# Shaping a minibinder against terephthalate 1,2-dioxygenase

The target is terephthalate 1,2-dioxygenase from Alphaproteobacteria: MDERAVRLGVQELIGLYAEIIDEDRLEEWPDLFADPCRYQIISRSNHEAGLRQGVMYAATRGMLLDRVFTLRQANLYEPHRYRHVVGPYRFKSIDGNTAIVHTHFITARIMHSGETSLFATGRYLDEIDISGSDYKFCERIVVIDSDQIDTLLAIPL

The starting design is a 93-residue minibinder: MEYLRVILRIYLDDLDDALIFMTDLGEKWLKFIKKVKKELDEDEVKKVVEEVQRRFKNIFEYFFKRYIDDIDRDALKEIYDEVMAALAEALNQ

Predicted complex (target, then binder):
Amino acid sequence: MDERAVRLGVQELIGLYAEIIDEDRLEEWPDLFADPCRYQIISRSNHEAGLRQGVMYAATRGMLLDRVFTLRQANLYEPHRYRHVVGPYRFKSIDGNTAIVHTHFITARIMHSGETSLFATGRYLDEIDISGSDYKFCERIVVIDSDQIDTLLAIPL
Amino acid sequence: MEYLRVILRIYLDDLDDALIFMTDLGEKWLKFIKKVKKELDEDEVKKVVEEVQRRFKNIFEYFFKRYIDDIDRDALKEIYDEVMAALAEALNQ
Repeated sequence: MDERAVRLGVQELIGLYAEIIDEDRLEEWPDLFADPCRYQIISRSNHEAGLRQGVMYAATRGMLLDRVFTLRQANLYEPHRYRHVVGPYRFKSIDGNTAIVHTHFITARIMHSGETSLFATGRYLDEIDISGSDYKFCERIVVIDSDQIDTLLAIPL
Repeated sequence: MEYLRVILRIYLDDLDDALIFMTDLGEKWLKFIKKVKKELDEDEVKKVVEEVQRRFKNIFEYFFKRYIDDIDRDALKEIYDEVMAALAEALNQ
């Protein structure tokens, strides 16, 4: 196993994720995940308490597809955009064909009016399948530092 | 704003979640139509209602196919028929 190649592949996946979201290419988002998978947005306090309940959850690629489809149909309001700034990832381990990676992030939100604000800070806790040529998330847990999660969160983080 | 909050809090894990989503969305869209009728002329209201009907039909067809193996999926059609009838009634008022 070539660790340099794994690190580059992980970096590519993490960068692509942010790019897809920030560029409103949400139809590509489910393809970044294995099937089954785990995608979850949860507060730091709930995560530290061992609670699994969050504000967004998916366990299959089909559930991710359902989210994208319903967002595209139901959204009658002016869209807003995110801008992710992701820190260098922290490579925690390799166990067989799975890499454990933690990444810090900051997301700004840009409203159609032009108003830009700090929307979320936190970290990604990732399990990544590195067995194929295209790496896939087995799990991405989005841990938001704030205990108050903005209910205007329709676009994935 | 209010519509976005509903979307964010719905889990879409199974048929029950889809039923709740369609019910909530239908109610919110009917409320939205009532608001636009106060501000737009009849032809513009018709365009909005037709767009909402088209989107609601797309959502119904998506979940009806998605849950093809669920014995209770006809509940989706019941919600669909109810919301579509209410949307048509709003147009005629």

The site centers on a target helix carrying M63, D66, R67, F69, T70, Q73 and A74. Around it lie a strand bearing Y57 and loops bearing L76 and L152 to A154. The binder meets this surface with two helices and a long N-terminal loop.

Every structure and binding outcome here comes from computation, and none has been measured. Each design is built on the current lead, initially the starting sequence, and compared with it.

## Y to S at position 11, Y to L at position 62

In the binder's loop, Y11 hydrogen-bonds to target Q53 and the G54 backbone and rests against Y57. On its second helix, Y62 lies against target D66 and F69 and hydrogen-bonds to the side chain and backbone of D66.

This variant may well bind less tightly than the current lead, the prediction says. S11 makes no lasting contact, while L62 still touches both neighbors but has no hydroxyl for hydrogen bonding. Either loss could matter, and both substitutions are dropped.

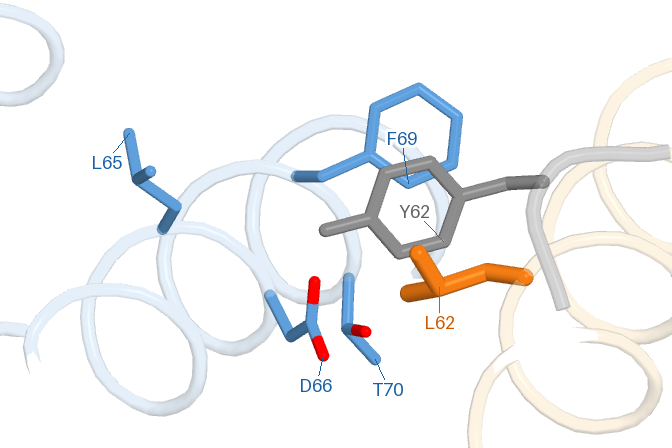
Y to L at position 62 near target L65, D66, F69 and T70, with the old side chain gray, the new one orange and target residues blue. In every panel, a dashed line is a polar contact in that particular model; the text follows the consensus of the predictions, so the two can differ.

## L to E at position 12, I to R at position 59, Y to R at position 62

Binder L12 and Y62 both lean on target D66, and I59 leans on Q73.

These substitutions render the binder far less potent at binding in the model, and no reliable pose emerges. Putting glutamate beside an aspartate and crowding arginines onto a packing face are both plausible causes. The lead stays.

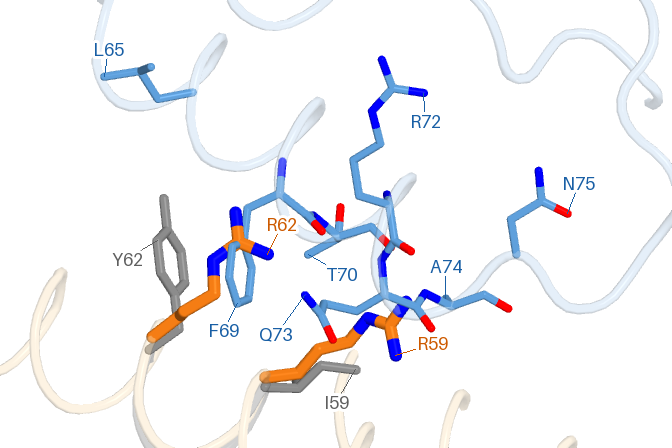
I to R at position 59 and Y to R at position 62, laid onto the earlier pose near target F69, T70 and Q73.

## I to L at position 59, A to R at position 75

Binder I59 touches only target Q73. A75, on the binder's third helix, has no regular target contact.

The pair is likely an improvement in predicted binding, and becomes the current lead. L59 reaches target F69 and T70 as well as Q73, while R75 stays off the interface. Leucine branches farther from the backbone than isoleucine, which may let it spread across the target helix, though the substitutions are not tested separately.

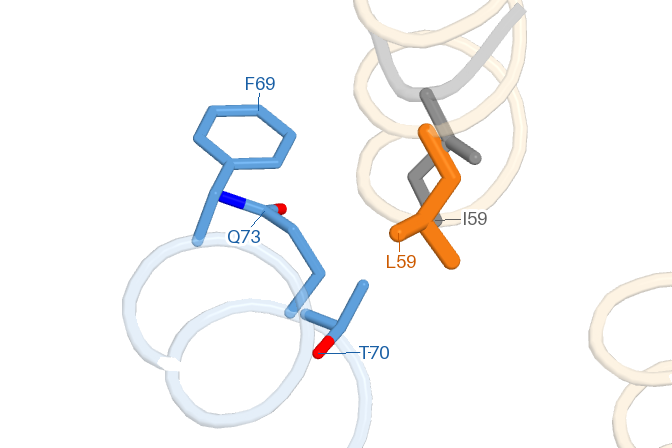
I to L at position 59 with target F69, T70 and Q73.

## Y to N at position 11, L to Y at position 19, L to A at position 30

In this lead, binder Y11 rests on target Y57. L19 and L30, in the first helix, have no steady hold on the target.

The thing to know about this trio is that it weakens the modelled interaction, so it is set aside. N11 only grazes Y57, and binder L12 and F63 lose target T70. Y19 and A30 make no contact, but replacing the leucines might disturb the binder's own packing.

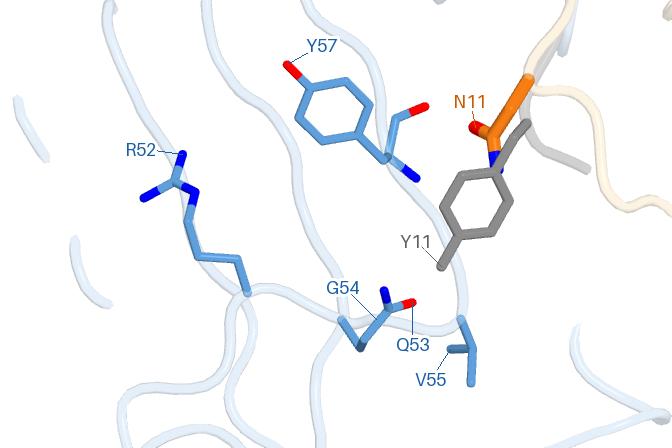
Y to N at position 11 near target Q53, G54, V55 and Y57.

## Y to N at position 11, D to A at position 17

Binder Y11 again gives up its ring beside target Y57, this time along with D17, a first-helix residue off the interface.

Compared with the current lead, this binder shows essentially no change in predicted affinity, and the lead stays. N11 touches Y57 and hydrogen-bonds to its backbone, while A17 makes no contact. Asparagine seems tolerable here, which casts suspicion on positions 19 and 30 in the previous design.

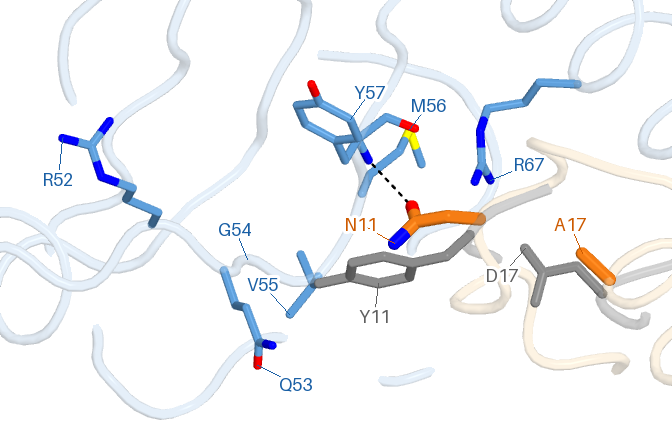
Y to N at position 11 and D to A at position 17, with target residues including V55, M56, Y57 and R67.

## L to I at position 59, A to V at position 90

Binder L59 spans target F69, T70 and Q73. A90 sits in the third helix with no steady contact.

This variant is predicted to bind less tightly than the current lead and is discarded. I59 retreats to Q73 alone, and V90 adds no contact. Since R75 is still present, the reversal supports leucine as the source of the earlier gain, although V90 clouds the comparison.

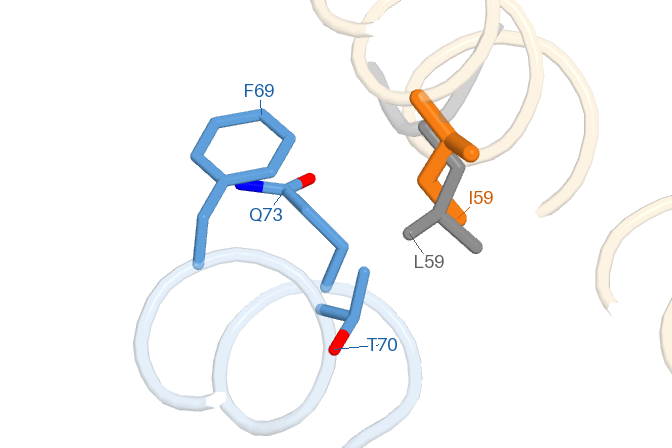
L to I at position 59 with target F69, T70 and Q73.

## V to L at position 6, L to V at position 8, Y to N at position 11

In the binder's loop, V6 has no stable contact, L8 lies against target L153, and Y11 against Y57.

The combination leaves the binder about as potent as before in the model, so the lead is unchanged. L6 brushes target A74 and N75, V8 brushes R67, and N11 again bonds to the Y57 backbone. The loop appears to trade contacts without net benefit.

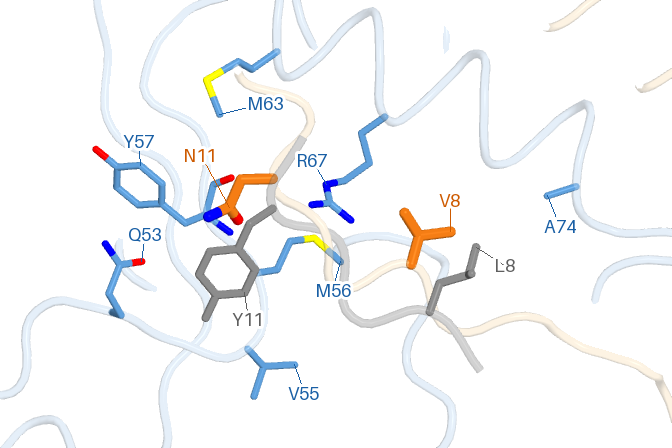
L to V at position 8 and Y to N at position 11, with target residues including Y57, M63, R67 and A74.

## Y to Q at position 11, R to S at position 55, Y to L at position 62

R55, on the binder's second helix, hydrogen-bonds to the backbone of target R72, Q73 and N75 and lies against Q73 and L76. Binder Y11 meets target Y57, and Y62 meets D66 and F69.

This set is likely a major setback for predicted binding, and is rejected. The model cannot place the binder with confidence. Serine is probably too short to replace arginine's bonds at the end of the target helix, and the Y62 hydroxyl disappears at the same time.

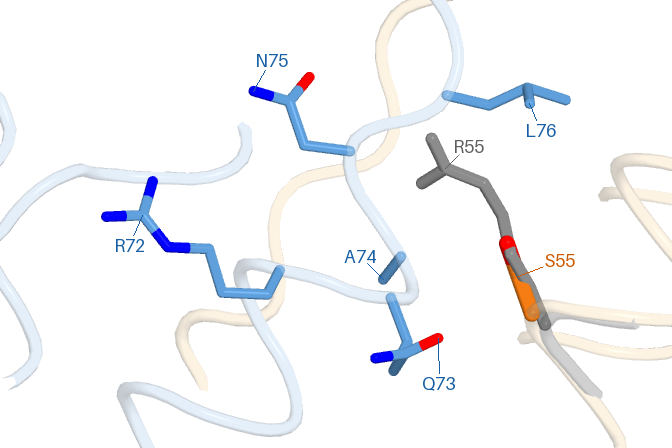
R to S at position 55, laid onto the earlier pose near target R72, Q73, A74, N75 and L76.

## E to W at position 2, R to N at position 55

Binder E2 is free of the target, while R55 grips the target backbone at R72, Q73 and N75.

What matters about this pair is that it sharply weakens the computed interaction, so the lead holds. W2 finds no steady contact. N55 keeps only Q73, and binder F32 loses target L76. Arginine's reach and multiple hydrogen-bond donors look hard to replace, though W2 cannot be cleared of blame.

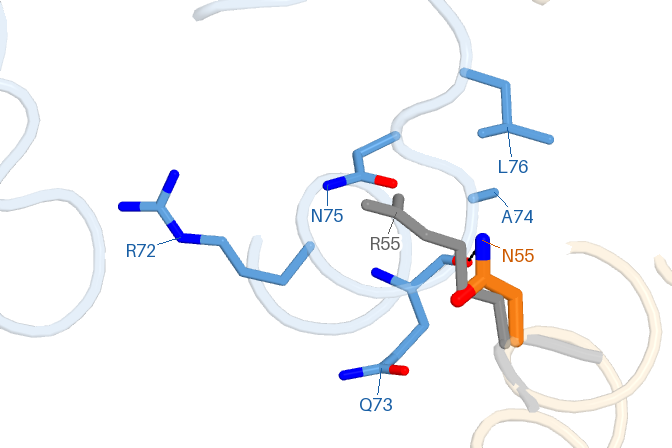
R to N at position 55 with target R72, Q73, A74, N75 and L76.

## V to W at position 6, F to H at position 63

Binder V6 has no regular target partner, and F63, on the second helix, presses against target T70.

Against the current lead, this binder shows a large loss of predicted affinity and is dropped. It has no dependable pose to inspect. Histidine may be too polar for the spot beside T70, or tryptophan too bulky for the loop.

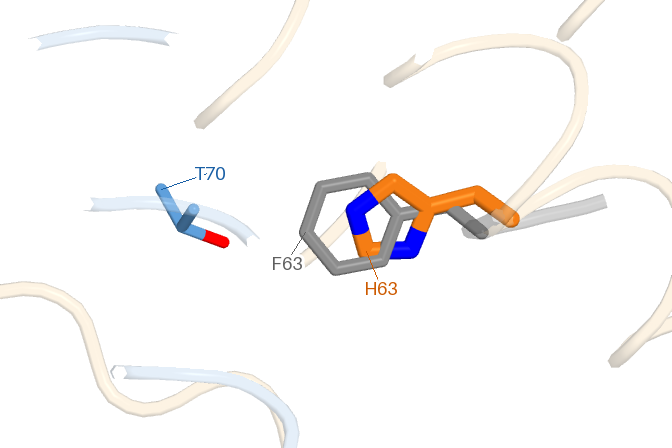
F to H at position 63 with target T70.

## I to Y at position 10, Y to S at position 62

Binder I10 skims target R67. Y62 supplies hydrogen bonds to target D66 and packing against D66 and F69.

This variant may well bind far less tightly, by the model's estimate, and is not kept. Its position on the target is unresolved. Serine retains a hydroxyl but lacks the ring that holds it out toward D66, a plausible cause, though Y10 may contribute.

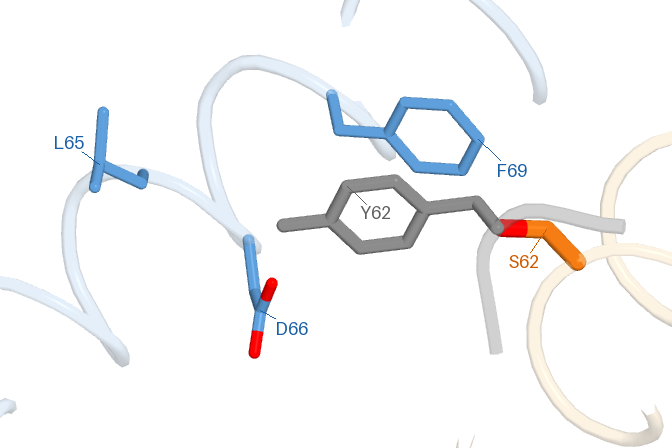
Y to S at position 62 with target L65, D66 and F69.

## V to L at position 6, L to V at position 8, I to P at position 10

Along the binder's loop, V6 is unengaged, L8 touches target L153, and I10 makes glancing contact with R67.

These substitutions make the binder more potent at binding in the prediction, and all three enter the current lead. L6 lies against target L76 and pairs with it backbone to backbone. V8 meets A74 and makes a backbone hydrogen bond to N75, and P10 makes one to R67. Binder R5 and I7 also gain target Y77.

The same L6 and V8 gave no net gain alongside N11. Proline restricts backbone motion and may settle the loop into this arrangement, but keeping Y11 could also matter.

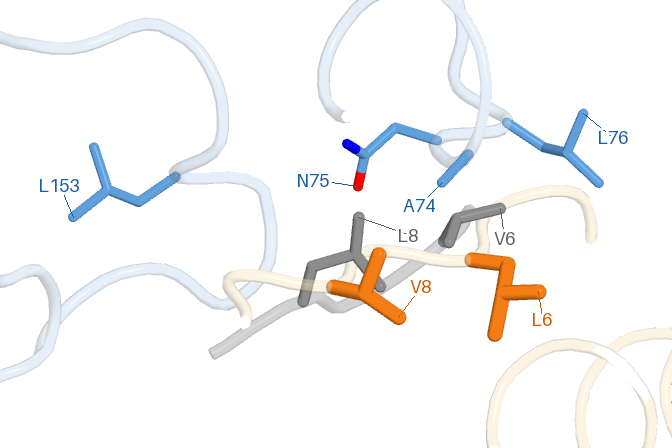
L to V at position 8 and V to L at position 6, with target A74, N75, L76 and L153.

## R to T at position 5, W to F at position 29

Binder R5 lies along target Y77 and L152. W29, in the first helix, covers target A74.

The pair is likely a setback for predicted binding and is left behind. T5 and F29 make only faint contacts, binder L6 loses its backbone pairing with target L76, and I7 loses Y77 and A154. The smaller side chains may leave the loop less well supported.

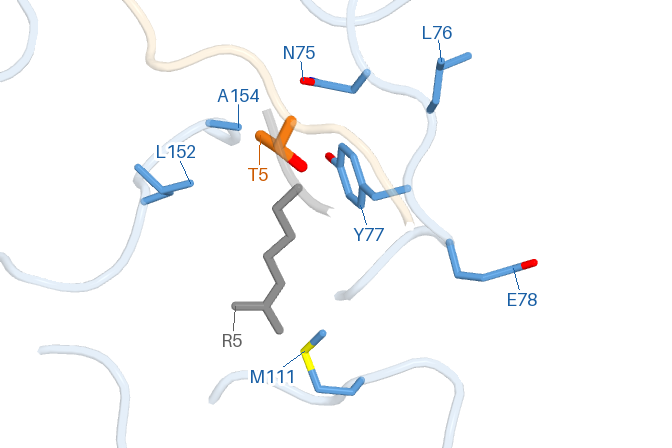
R to T at position 5, with target residues including N75, Y77, L152 and A154.

## Y to Q at position 3, R to N at position 9, V to L at position 52

Binder R9 hydrogen-bonds to the backbone of target V55 and L153 and touches M56. Y3 in the loop and V52 in the second helix have no steady contact.

The point about this trio is that it leaves the modelled interaction about as strong as before, so the lead stays. N9 bonds to target R67 instead, L52 reaches L76, and Q3 remains free. Gains and losses may cancel.

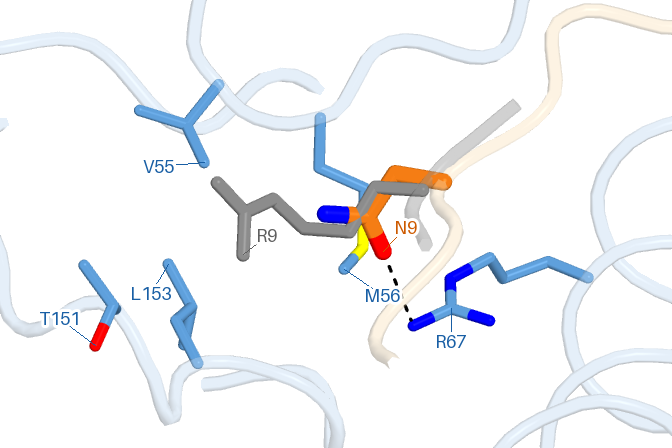
R to N at position 9 with target V55, M56, R67, T151 and L153.

## I to E at position 7, L to M at position 12, F to M at position 21

Binder I7 nestles among target Y77, L152 and A154. L12 touches target D66, and first-helix F21 covers T70 and A74.

Relative to the current lead, this binder shows a loss of predicted affinity and is passed over. The pose shifts: E7 barely reaches target T151, M12 makes only light contacts, and M21 keeps just T70. A carboxylate probably suits the hydrophobic patch around position 7 poorly, though the methionines may share responsibility.

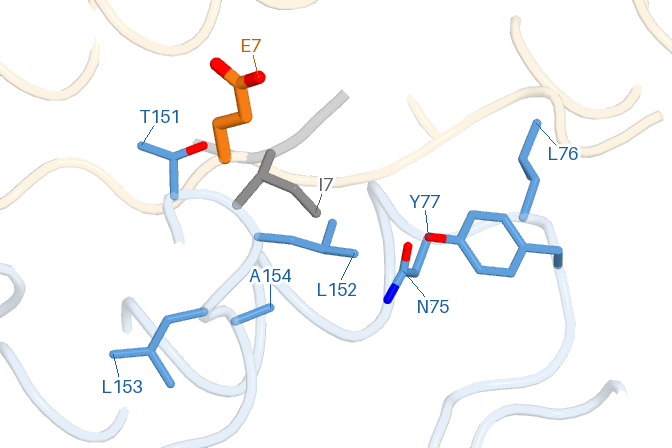
I to E at position 7, with target residues including Y77, T151, L152 and A154.

## F to L at position 32, V to L at position 52, A to V at position 90

F32, in the binder's first helix, rests on target L76. Neither V52 nor A90 holds the target.

This variant may well bind more tightly, according to the prediction, and becomes the current lead. L32 eases away from target L76 as binder L52 and L4 close on it, and W29 gains a hydrogen bond to the A74 backbone. V90 stays off the interface. L52 brought no net gain in different company, so the benefit may come from joint repacking around L76.

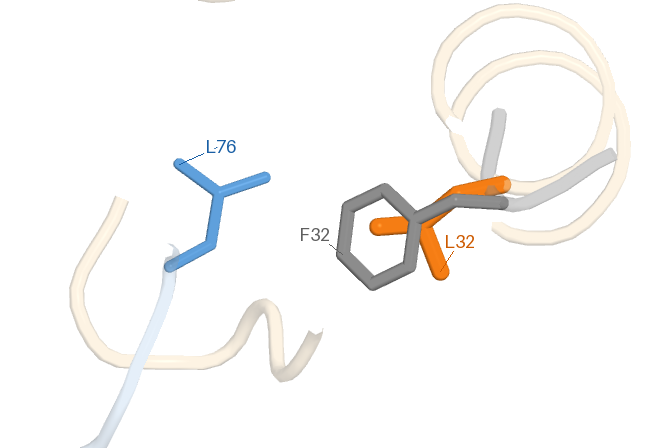
F to L at position 32 with target L76.

## F to M at position 21, L to M at position 25, R to L at position 55

Binder F21 covers target T70 and A74, L25 also touches A74, and R55 bonds to the Q73 and N75 backbone.

The substitutions render the binder far less potent in the model, with no trustworthy pose, and the lead stands. Leucine's side chain cannot donate hydrogen bonds, which fits the other losses at position 55. The flexible methionines may also loosen the packing over A74.

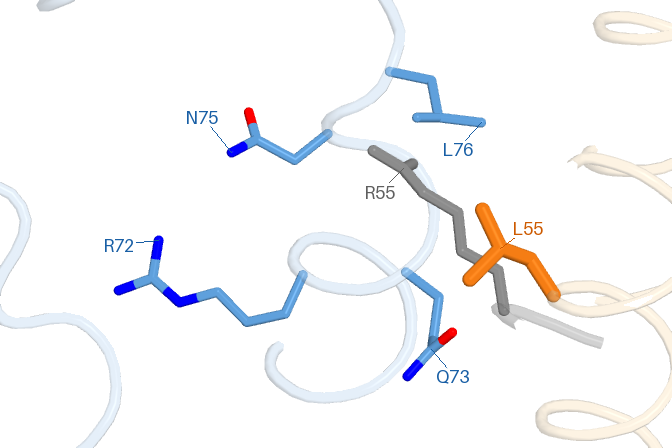
R to L at position 55 with target R72, Q73, N75 and L76.

## The resulting design

The best design overall is this one: MEYLRLIVRPYLDDLDDALIFMTDLGEKWLKLIKKVKKELDEDEVKKVVEELQRRFKNLFEYFFKRYIDDIDRDRLKEIYDEVMAALAEVLNQ

It carries binder L6, V8, P10, L32, L52, L59, R75 and V90. It is predicted to bind far better than the start, with a confidently modelled interface.

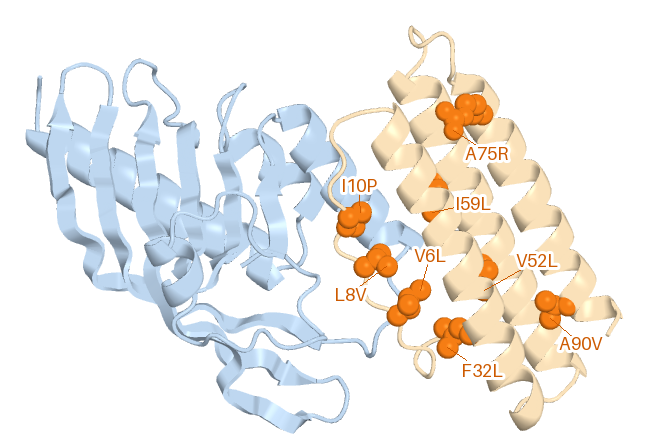
The whole final complex, with the target pale blue, the binder pale orange and side chains that differ from the start as orange spheres.

## What this target wants

The predictions favor polar anchors at two points on the target helix: binder R55 for the backbone of Q73 and N75, and binder Y62 for D66, which also forms a salt bridge with binder R66. Every design replacing R55 or Y62 fares worse, though always with other substitutions present.

Between and around those anchors, the predictions favor hydrophobic packing. Leucine at binder position 59 spans target F69, T70 and Q73. Binder F21, L25, W29 and F63 cover target T70 and A74, and leucines at 4, 6 and 52 gather around target L76.

In the binder's loop, the favored combination is L6, V8 and P10 for backbone hydrogen bonds, with I7 against target Y77, L152 and A154. Positions 9 and 11 appear able to accept asparagine. The predictions argue against shortening the anchors, shrinking R5 and W29 together, or putting charge at the packing positions 7, 12 and 59.